# Swaps in a minibinder against a nucleotidyltransferase domain

The target is a nucleotidyltransferase domain-containing protein from the Bacteroidota/Chlorobiota group.

Target sequence: MYGLKSLEMKQIISVLEDFLEVEEAVIFGSRAMGNYRRSSDVDIALKGRLVNGEVTARVGAALNGLPGKPFRFDVVCYSELDNPVLIEHIGRVGQVLYRKRFAGFRLDPDSDYIR

Starting binder: PKSIFEELLEEFLEAKKNAKDAEEFKNILLDIQFRMLKNGMIRTSEQYERFKEIMKKELEEFKKKQ

Here is the predicted structure of the unmutated complex.
């Protein structure tokens, strides 16, 4: 999937799970379009209310710290993008790679075990 | 040191000369377009569509040489 091995996908997701600020990660660019080369970057947009440049940089460093990869990760903060054509591209071809498990998935107002 | 424009132009010219078939050439052109977009060289819909038309023309020319 996306030209990534199953182990590589598991490693990426494991890294993303370590950053609670990250609500969603969207793969875009050549790997989402299917026209990647073996060495193509893995382009990821991070979404989340608490995602900023610092969080994005830390996620990028963690991903690029994974050993034995013939490619690099290019990680961007979605909310800070200012190129409307790039934003449209991500919306058109982007695919959700990771979604944080929703902490408030208990949506029944009549059922409250926390009490 | 080469600019990103010079790198992409060189990759385009290399692909035009050496791609083994039209599918490979198309994929290289699409990758170049995305890298132009990622690097801020394409910022308007008009620029994006213009490069799509250039790529379409180049792909047609490549196919004529096959």
């Amino acid at each position: 999937m996306y030209g990534l091995k199953s182990l590589e996908m598991k490693q990426i997701i494991s890294v993303l799970e370590d950053f609670l600020e990250v609500e969603e990660a969207v793969i875009f660019g050549s790997r989402a379009m299917g026209n990647y080369r073996r060495s193509s970057d893995v382009d990821i947009a991070l979404k989340g209310r608490l995602v900023n440049g610092e969080v994005t940089a830390r996620v990028g460093a963690a991903l690029n710290g994974l050993p034995g990869k013939p490619f690099r990760f290019d990680v961007v903060c979605y909310s800070e993008l200012d190129n409307p054509v790039l934003i449209e591209h991500i919306g058109r071809v982007g695919q959700v790679l990771y979604r944080k498990r929703f902490a408030g998935f208990r949506l029944d107002p009549d059922s409250d075990y926390i009490r | 040191p080469k600019s990103i424009f010079e790198e992409l132009l060189e990759e385009f010219l290399e692909a035009k000369k050496n791609a083994k078939d039209a599918e490979e050439f198309k994929n290289i052109l699409l990758d170049i377009q995305f890298r132009m977009l990622k690097n801020g060289m394409i910022r308007t819909s008009e620029q994006y569509e213009r490069f799509k038309e250039i790529m379409k023309k180049e792909l047609e020319e490549f196919k004529k040489k096959q």

Every structure and outcome here is a computed prediction, not a measurement.

## L30I+L37V+T44A

In the starting binder, our first baseline, L37 on helix 2 rests against target V85, L86 and H89. Binder L30, on the same helix, grazes target N35, and loop residue T44 grazes target V85.

With all three swapped, predicted affinity is far lower, and the model cannot place the binder reliably. Valine may be too short to fill leucine's place at 37, though this mutant does not isolate that swap.

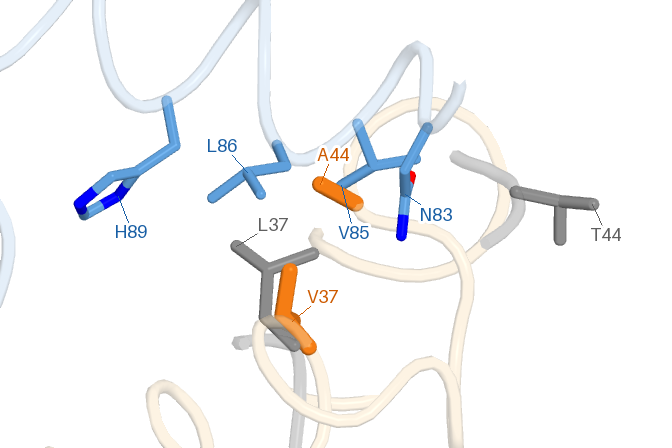
L37V and T44A overlaid on the baseline pose near target N83, V85, L86 and H89, with old side chains gray, new ones orange and target residues blue. The close-ups each come from a single predicted structure, whose polar contacts are dashed; the text follows the consensus of the predictions, so the two can differ.

## F34M

Binder F34, on helix 2, lies against target F28, G29, M33, D43 and H89. Methionine here is predicted to strengthen binding, and this mutant becomes the baseline.

M34 keeps target F28, G29 and H89. Binder D31 gains a hydrogen bond to target S40, L37 gains a backbone hydrogen bond to target N83, and K38 settles against target D43, while R43 loses its salt bridge to target D82. A slimmer, flexible side chain may let the helix seat better.

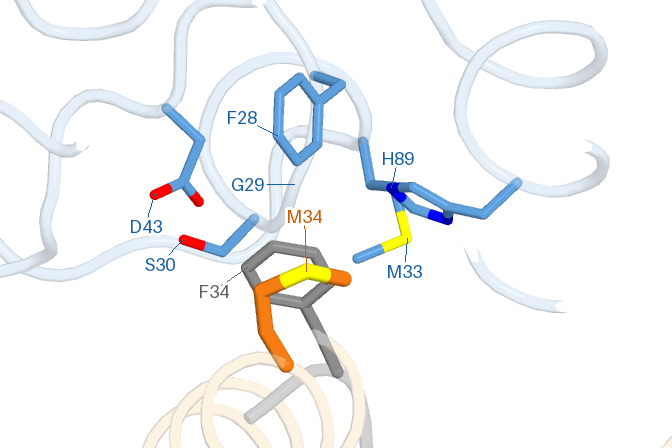
F34M among target F28, G29, S30, M33, D43 and H89.

## K26I+K38E+I42Y

On binder helix 2, K38 forms salt bridges with target D41, D43 and D74, and K26 skims target N35. Loop residue I42 makes a backbone hydrogen bond to target N83.

The mutant is far less likely to bind, by the model, and has no dependable pose. Repulsion between glutamate and the target's aspartates is the likeliest cause, although the other swaps may contribute.

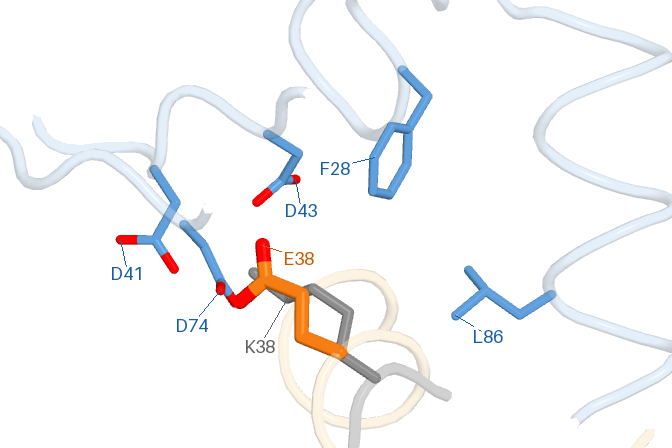
K38E overlaid on the baseline pose near target D41, D43 and D74.

## N18E+L30I

Binder N18, on helix 1, has no lasting target contact, while L30 now leans on target N35. Predicted affinity is much higher with these swaps, and both enter the baseline.

I30 reaches target S30 and M33 as well as N35, and E18 stays out of contact. Binder R43 regains target D82, while M34 loses target F28. The branched isoleucine plausibly fits this surface better, though N18E may share the credit. L30I now looks an unlikely culprit in the first mutant.

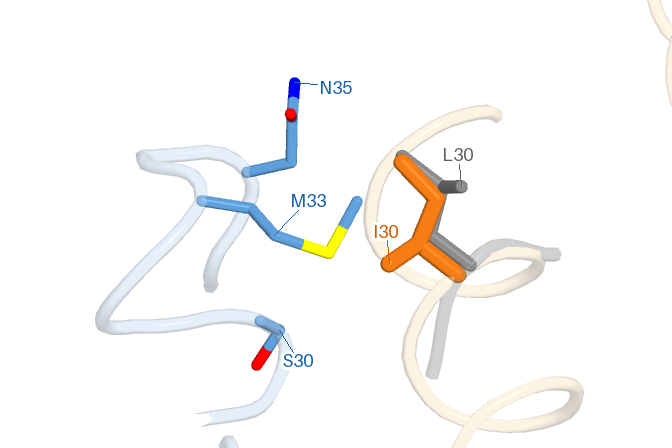
L30I beside target S30, M33 and N35.

## S45P

Binder S45, at the start of helix 3, only brushes target V85. Proline leaves predicted affinity about the same and is not kept. It makes the same glancing contact, and is probably tolerated because a helix's first turn does not need its backbone amide hydrogen.

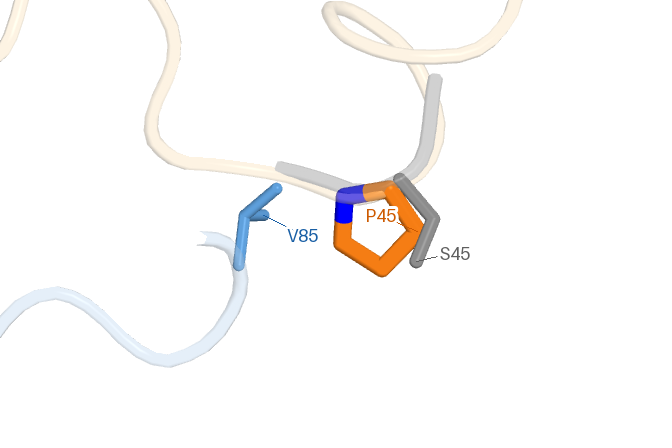
S45P beside target V85.

## E24D+S45P+K65S

Binder E24 on helix 2 and K65 on helix 3 have no regular target partners, and S45 grazes target V85. Together the swaps are predicted to weaken binding, so the baseline stands.

D24 gains a salt bridge to target R37 and the other positions gain nothing, so contacts do not explain the loss. Since S45P alone is neutral, the poorer helix-forming tendency of aspartate and serine may matter.

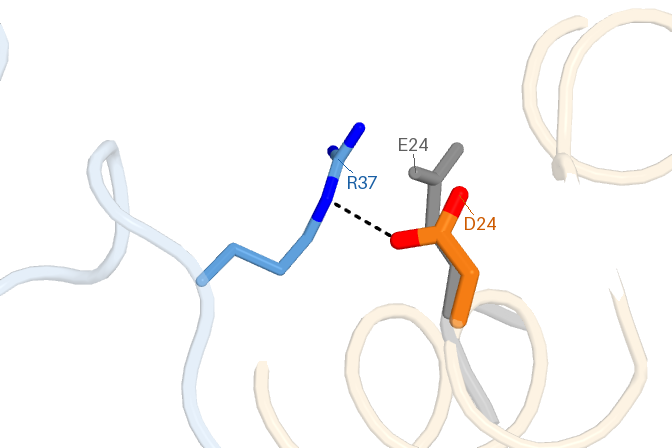
E24D beside target R37.

## P1H

P1, at the binder's amino terminus, makes no persistent target contact. With histidine, predicted affinity is essentially unchanged, and proline stays. H1 finds no partner either, which probably explains the indifference.

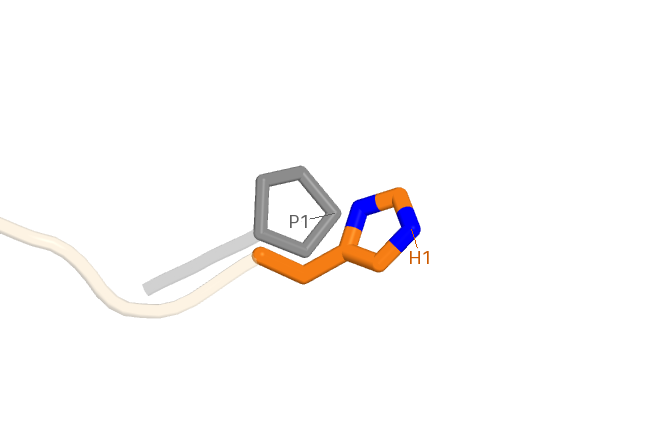
P1H, with no target residue close enough to draw.

## P1H+K64A

Neither binder P1 nor K64, near the end of helix 3, engages the target. Predicted affinity is lower for this pair, which is dropped.

Neither new residue makes a steady contact. Because P1H alone is neutral, suspicion falls on K64A or the combination, perhaps through overall charge or helix stability.

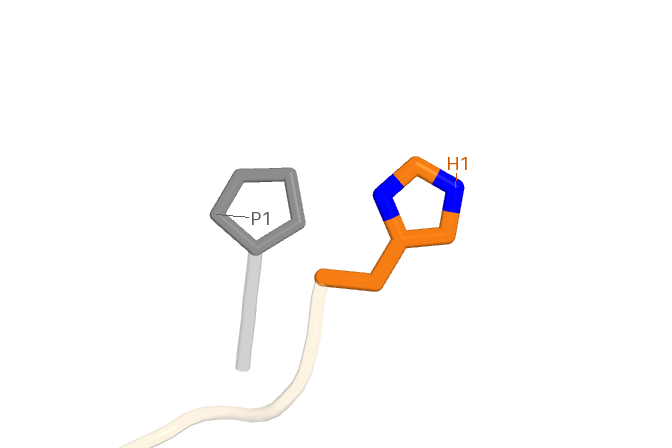
P1H in the double mutant, with no target residue in drawing range.

## E11A+L37F

Binder E11, on helix 1, forms a salt bridge with target R37. Binder L37 covers target V85, L86 and H89 and has its backbone bond to target N83. The swaps are predicted to weaken binding greatly and are discarded.

A11 loses the salt bridge, and F37 retains only target V85 and L86. The rigid ring may fit poorly, but its effect cannot be separated from the lost charge pair.

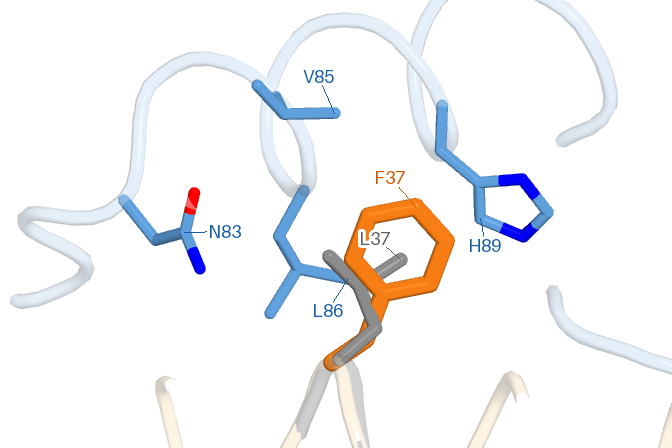
L37F near target N83, V85, L86 and H89.

## L37R+K38E

Binder L37 sits on the largely nonpolar patch around target V85, while K38 meets target F28 and the aspartate cluster. By the model, this mutant is much less likely to bind, and the baseline holds.

No trustworthy pose emerges. Both swaps look unfavorable, since one puts charge on a greasy surface and the other points an acid at acids.

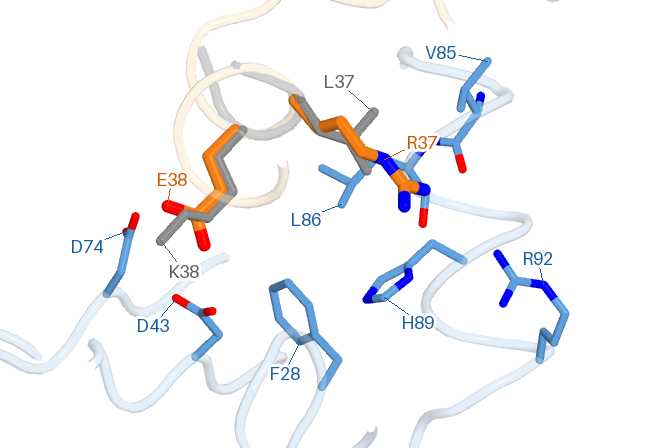
L37R and K38E overlaid on the baseline pose near target F28, D43, D74, V85, L86 and H89.

## M41L+Y48L+I54R

Y48, on binder helix 3, contacts target V85 and hydrogen-bonds to target R92. Binder M41 in the loop and I54 on helix 3 lack steady contacts. Predicted affinity hardly moves, so the swaps are not adopted.

L48 keeps target V85 without the hydrogen bond. Binder M34 recovers target F28, while L37 loses target L86 and H89. These gains and losses may cancel.

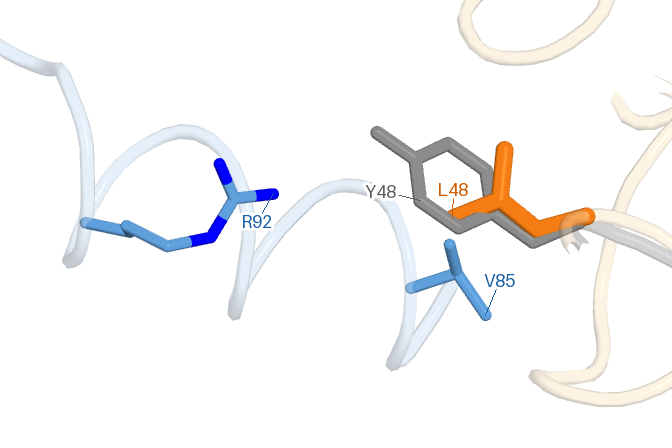
Y48L beside target V85 and R92.

## N27Q+T44V

N27, on binder helix 2, nestles against target N35 and Y36 and hydrogen-bonds to the latter's backbone. Binder T44 skims target V85. Predicted affinity is far lower after these swaps, and neither is kept.

Q27 preserves the hydrogen bond but trades target N35 for R37, while V44 remains peripheral. The longer amide may fit poorly, or valine may remove a threonine cap on helix 3; the contacts do not settle it.

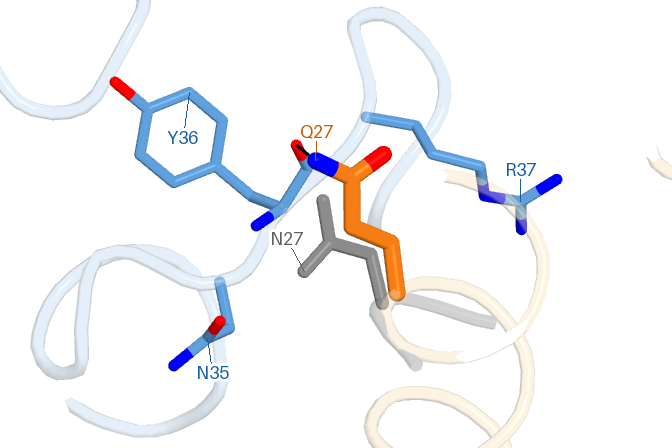
N27Q beside target N35, Y36 and R37.

## R35P

Binder R35, within helix 2, makes only slight contact with target D41. Proline is predicted to weaken binding severely, so arginine stays.

The model finds no convincing placement. Proline this far into a helix breaks backbone hydrogen bonding, and probably distorts the segment carrying binder M34, L37 and K38.

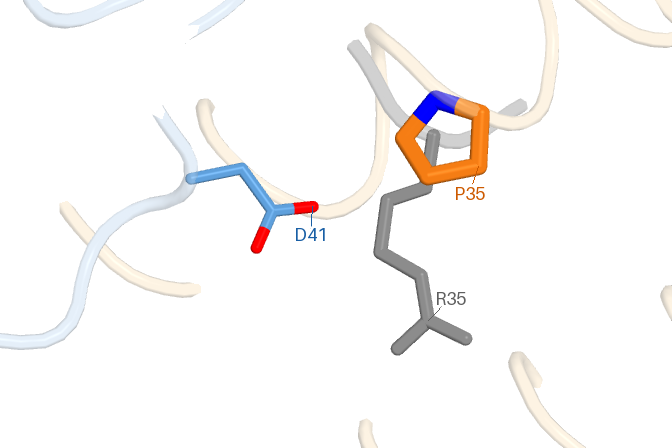
R35P near target D41.

## N27Y+G40S

Binder N27 holds target N35 and Y36, and G40, in the loop after helix 2, brushes target N83. The model rates this mutant far less likely to bind, leaving the baseline in place.

Y27 touches target N35, Y36 and R37 but loses the hydrogen bond, and binder R43 parts from target D82. S40 still only brushes target N83. Lost polar contacts could be responsible, as could a loop that needs glycine's flexibility.

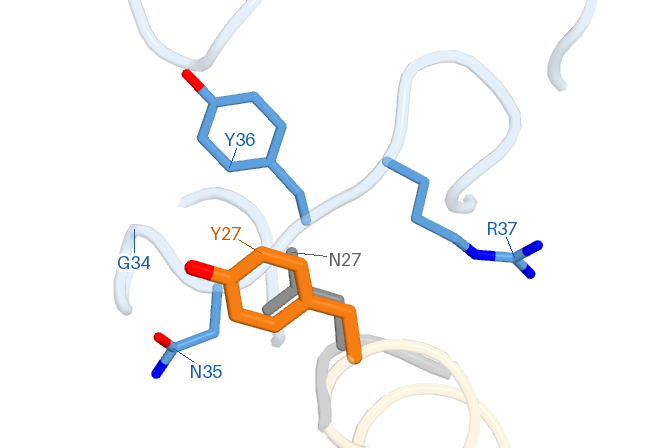
N27Y near target G34, N35, Y36 and R37.

## K38P+R43Q

Binder K38 pairs with the target's aspartate cluster, while loop residue R43 bridges to target D82 and rests on target N83. With both replaced, predicted affinity is much lower, and the mutant is set aside.

Its pose is too uncertain to read. Proline removes the lysine's charge and may disrupt the helix, which likely matters more than R43Q, since F34M improves despite losing the bridge to target D82.

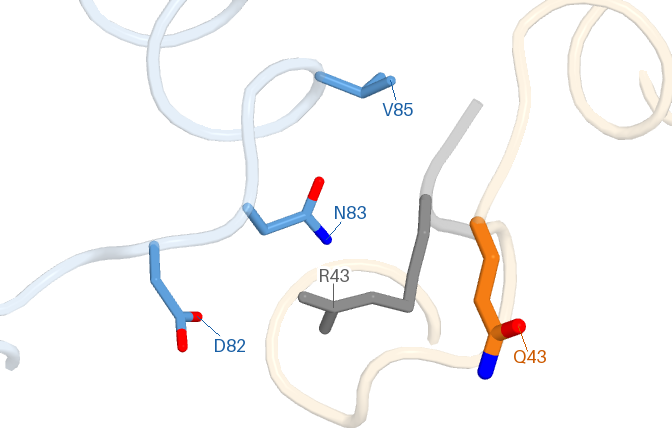
R43Q overlaid on the baseline pose near target D82, N83 and V85.

## K26R+L37A+Y48H

Binder K26 grazes target N35, L37 covers target V85, L86 and H89, and Y48 meets target V85 and R92. The swaps are predicted to weaken binding sharply, and none goes forward.

The binder has no reliable placement. Alanine probably leaves the nonpolar patch uncovered, consistent with the losses in other mutants lacking L37, although each carries additional swaps.

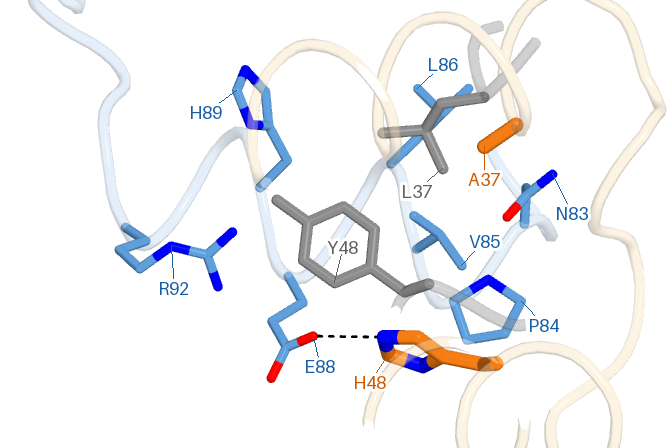
L37A and Y48H overlaid on the baseline pose near target N83, V85, L86, H89 and R92.

## Q33R+S45P+Y48L

Binder Q33, on helix 2, has no stable target contact. Binder S45 skims target V85, and Y48 touches target V85 and R92. Predicted affinity is higher, and all three swaps join the baseline.

R33 just reaches target M33, P45 still skims target V85, and L48 rests against that valine. Binder M34 regains target F28, this time without L37 losing contacts. S45P alone and Y48L in other company are neutral, so the gain may come from Q33R or the combination.

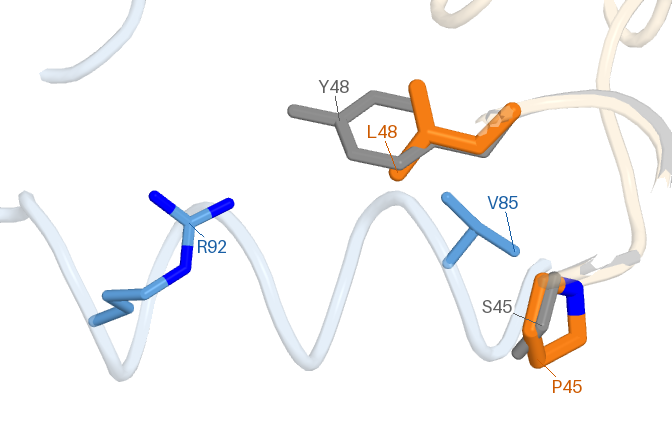
Y48L and S45P near target V85 and R92.

## The design with N18E+L30I+Q33R+F34M+S45P+Y48L

This baseline is the best design overall, with predicted affinity far higher than the starting binder's and a confidently modelled interface.

Final sequence: PKSIFEELLEEFLEAKKEAKDAEEFKNILIDIRMRMLKNGMIRTPEQLERFKEIMKKELEEFKKKQ

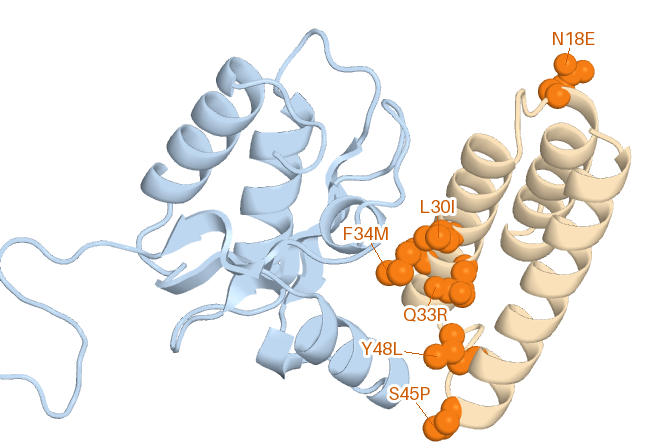
The final complex, with the target pale blue, the binder pale orange and side chains that differ from the start as orange spheres.

## What this target wants from a binder

The predictions favor an interface carried by binder helix 2. They prefer positively charged lysine at 38 for target D41, D43 and D74, and a medium-sized aliphatic, leucine, at 37 for target V85, L86 and H89. Flexible methionine at 34 suits target F28, G29 and H89, and is the only gain traced to a single swap. Branched isoleucine at 30 appears to suit target S30, M33 and N35.

Around these, the favored design keeps short polar side chains: binder N27 for the backbone of target Y36, and binder D31 for target S30, S40 and R37. Binder L37 and I42 make backbone hydrogen bonds to target N83, and leucine at 48 suffices to cover target V85.

The predictions argue against proline within helix 2, although it is tolerated at the start of helix 3. On the less direct evidence of combined swaps, they also disfavor an acid at 38, smaller, aromatic or charged residues at 37, and larger side chains at 27.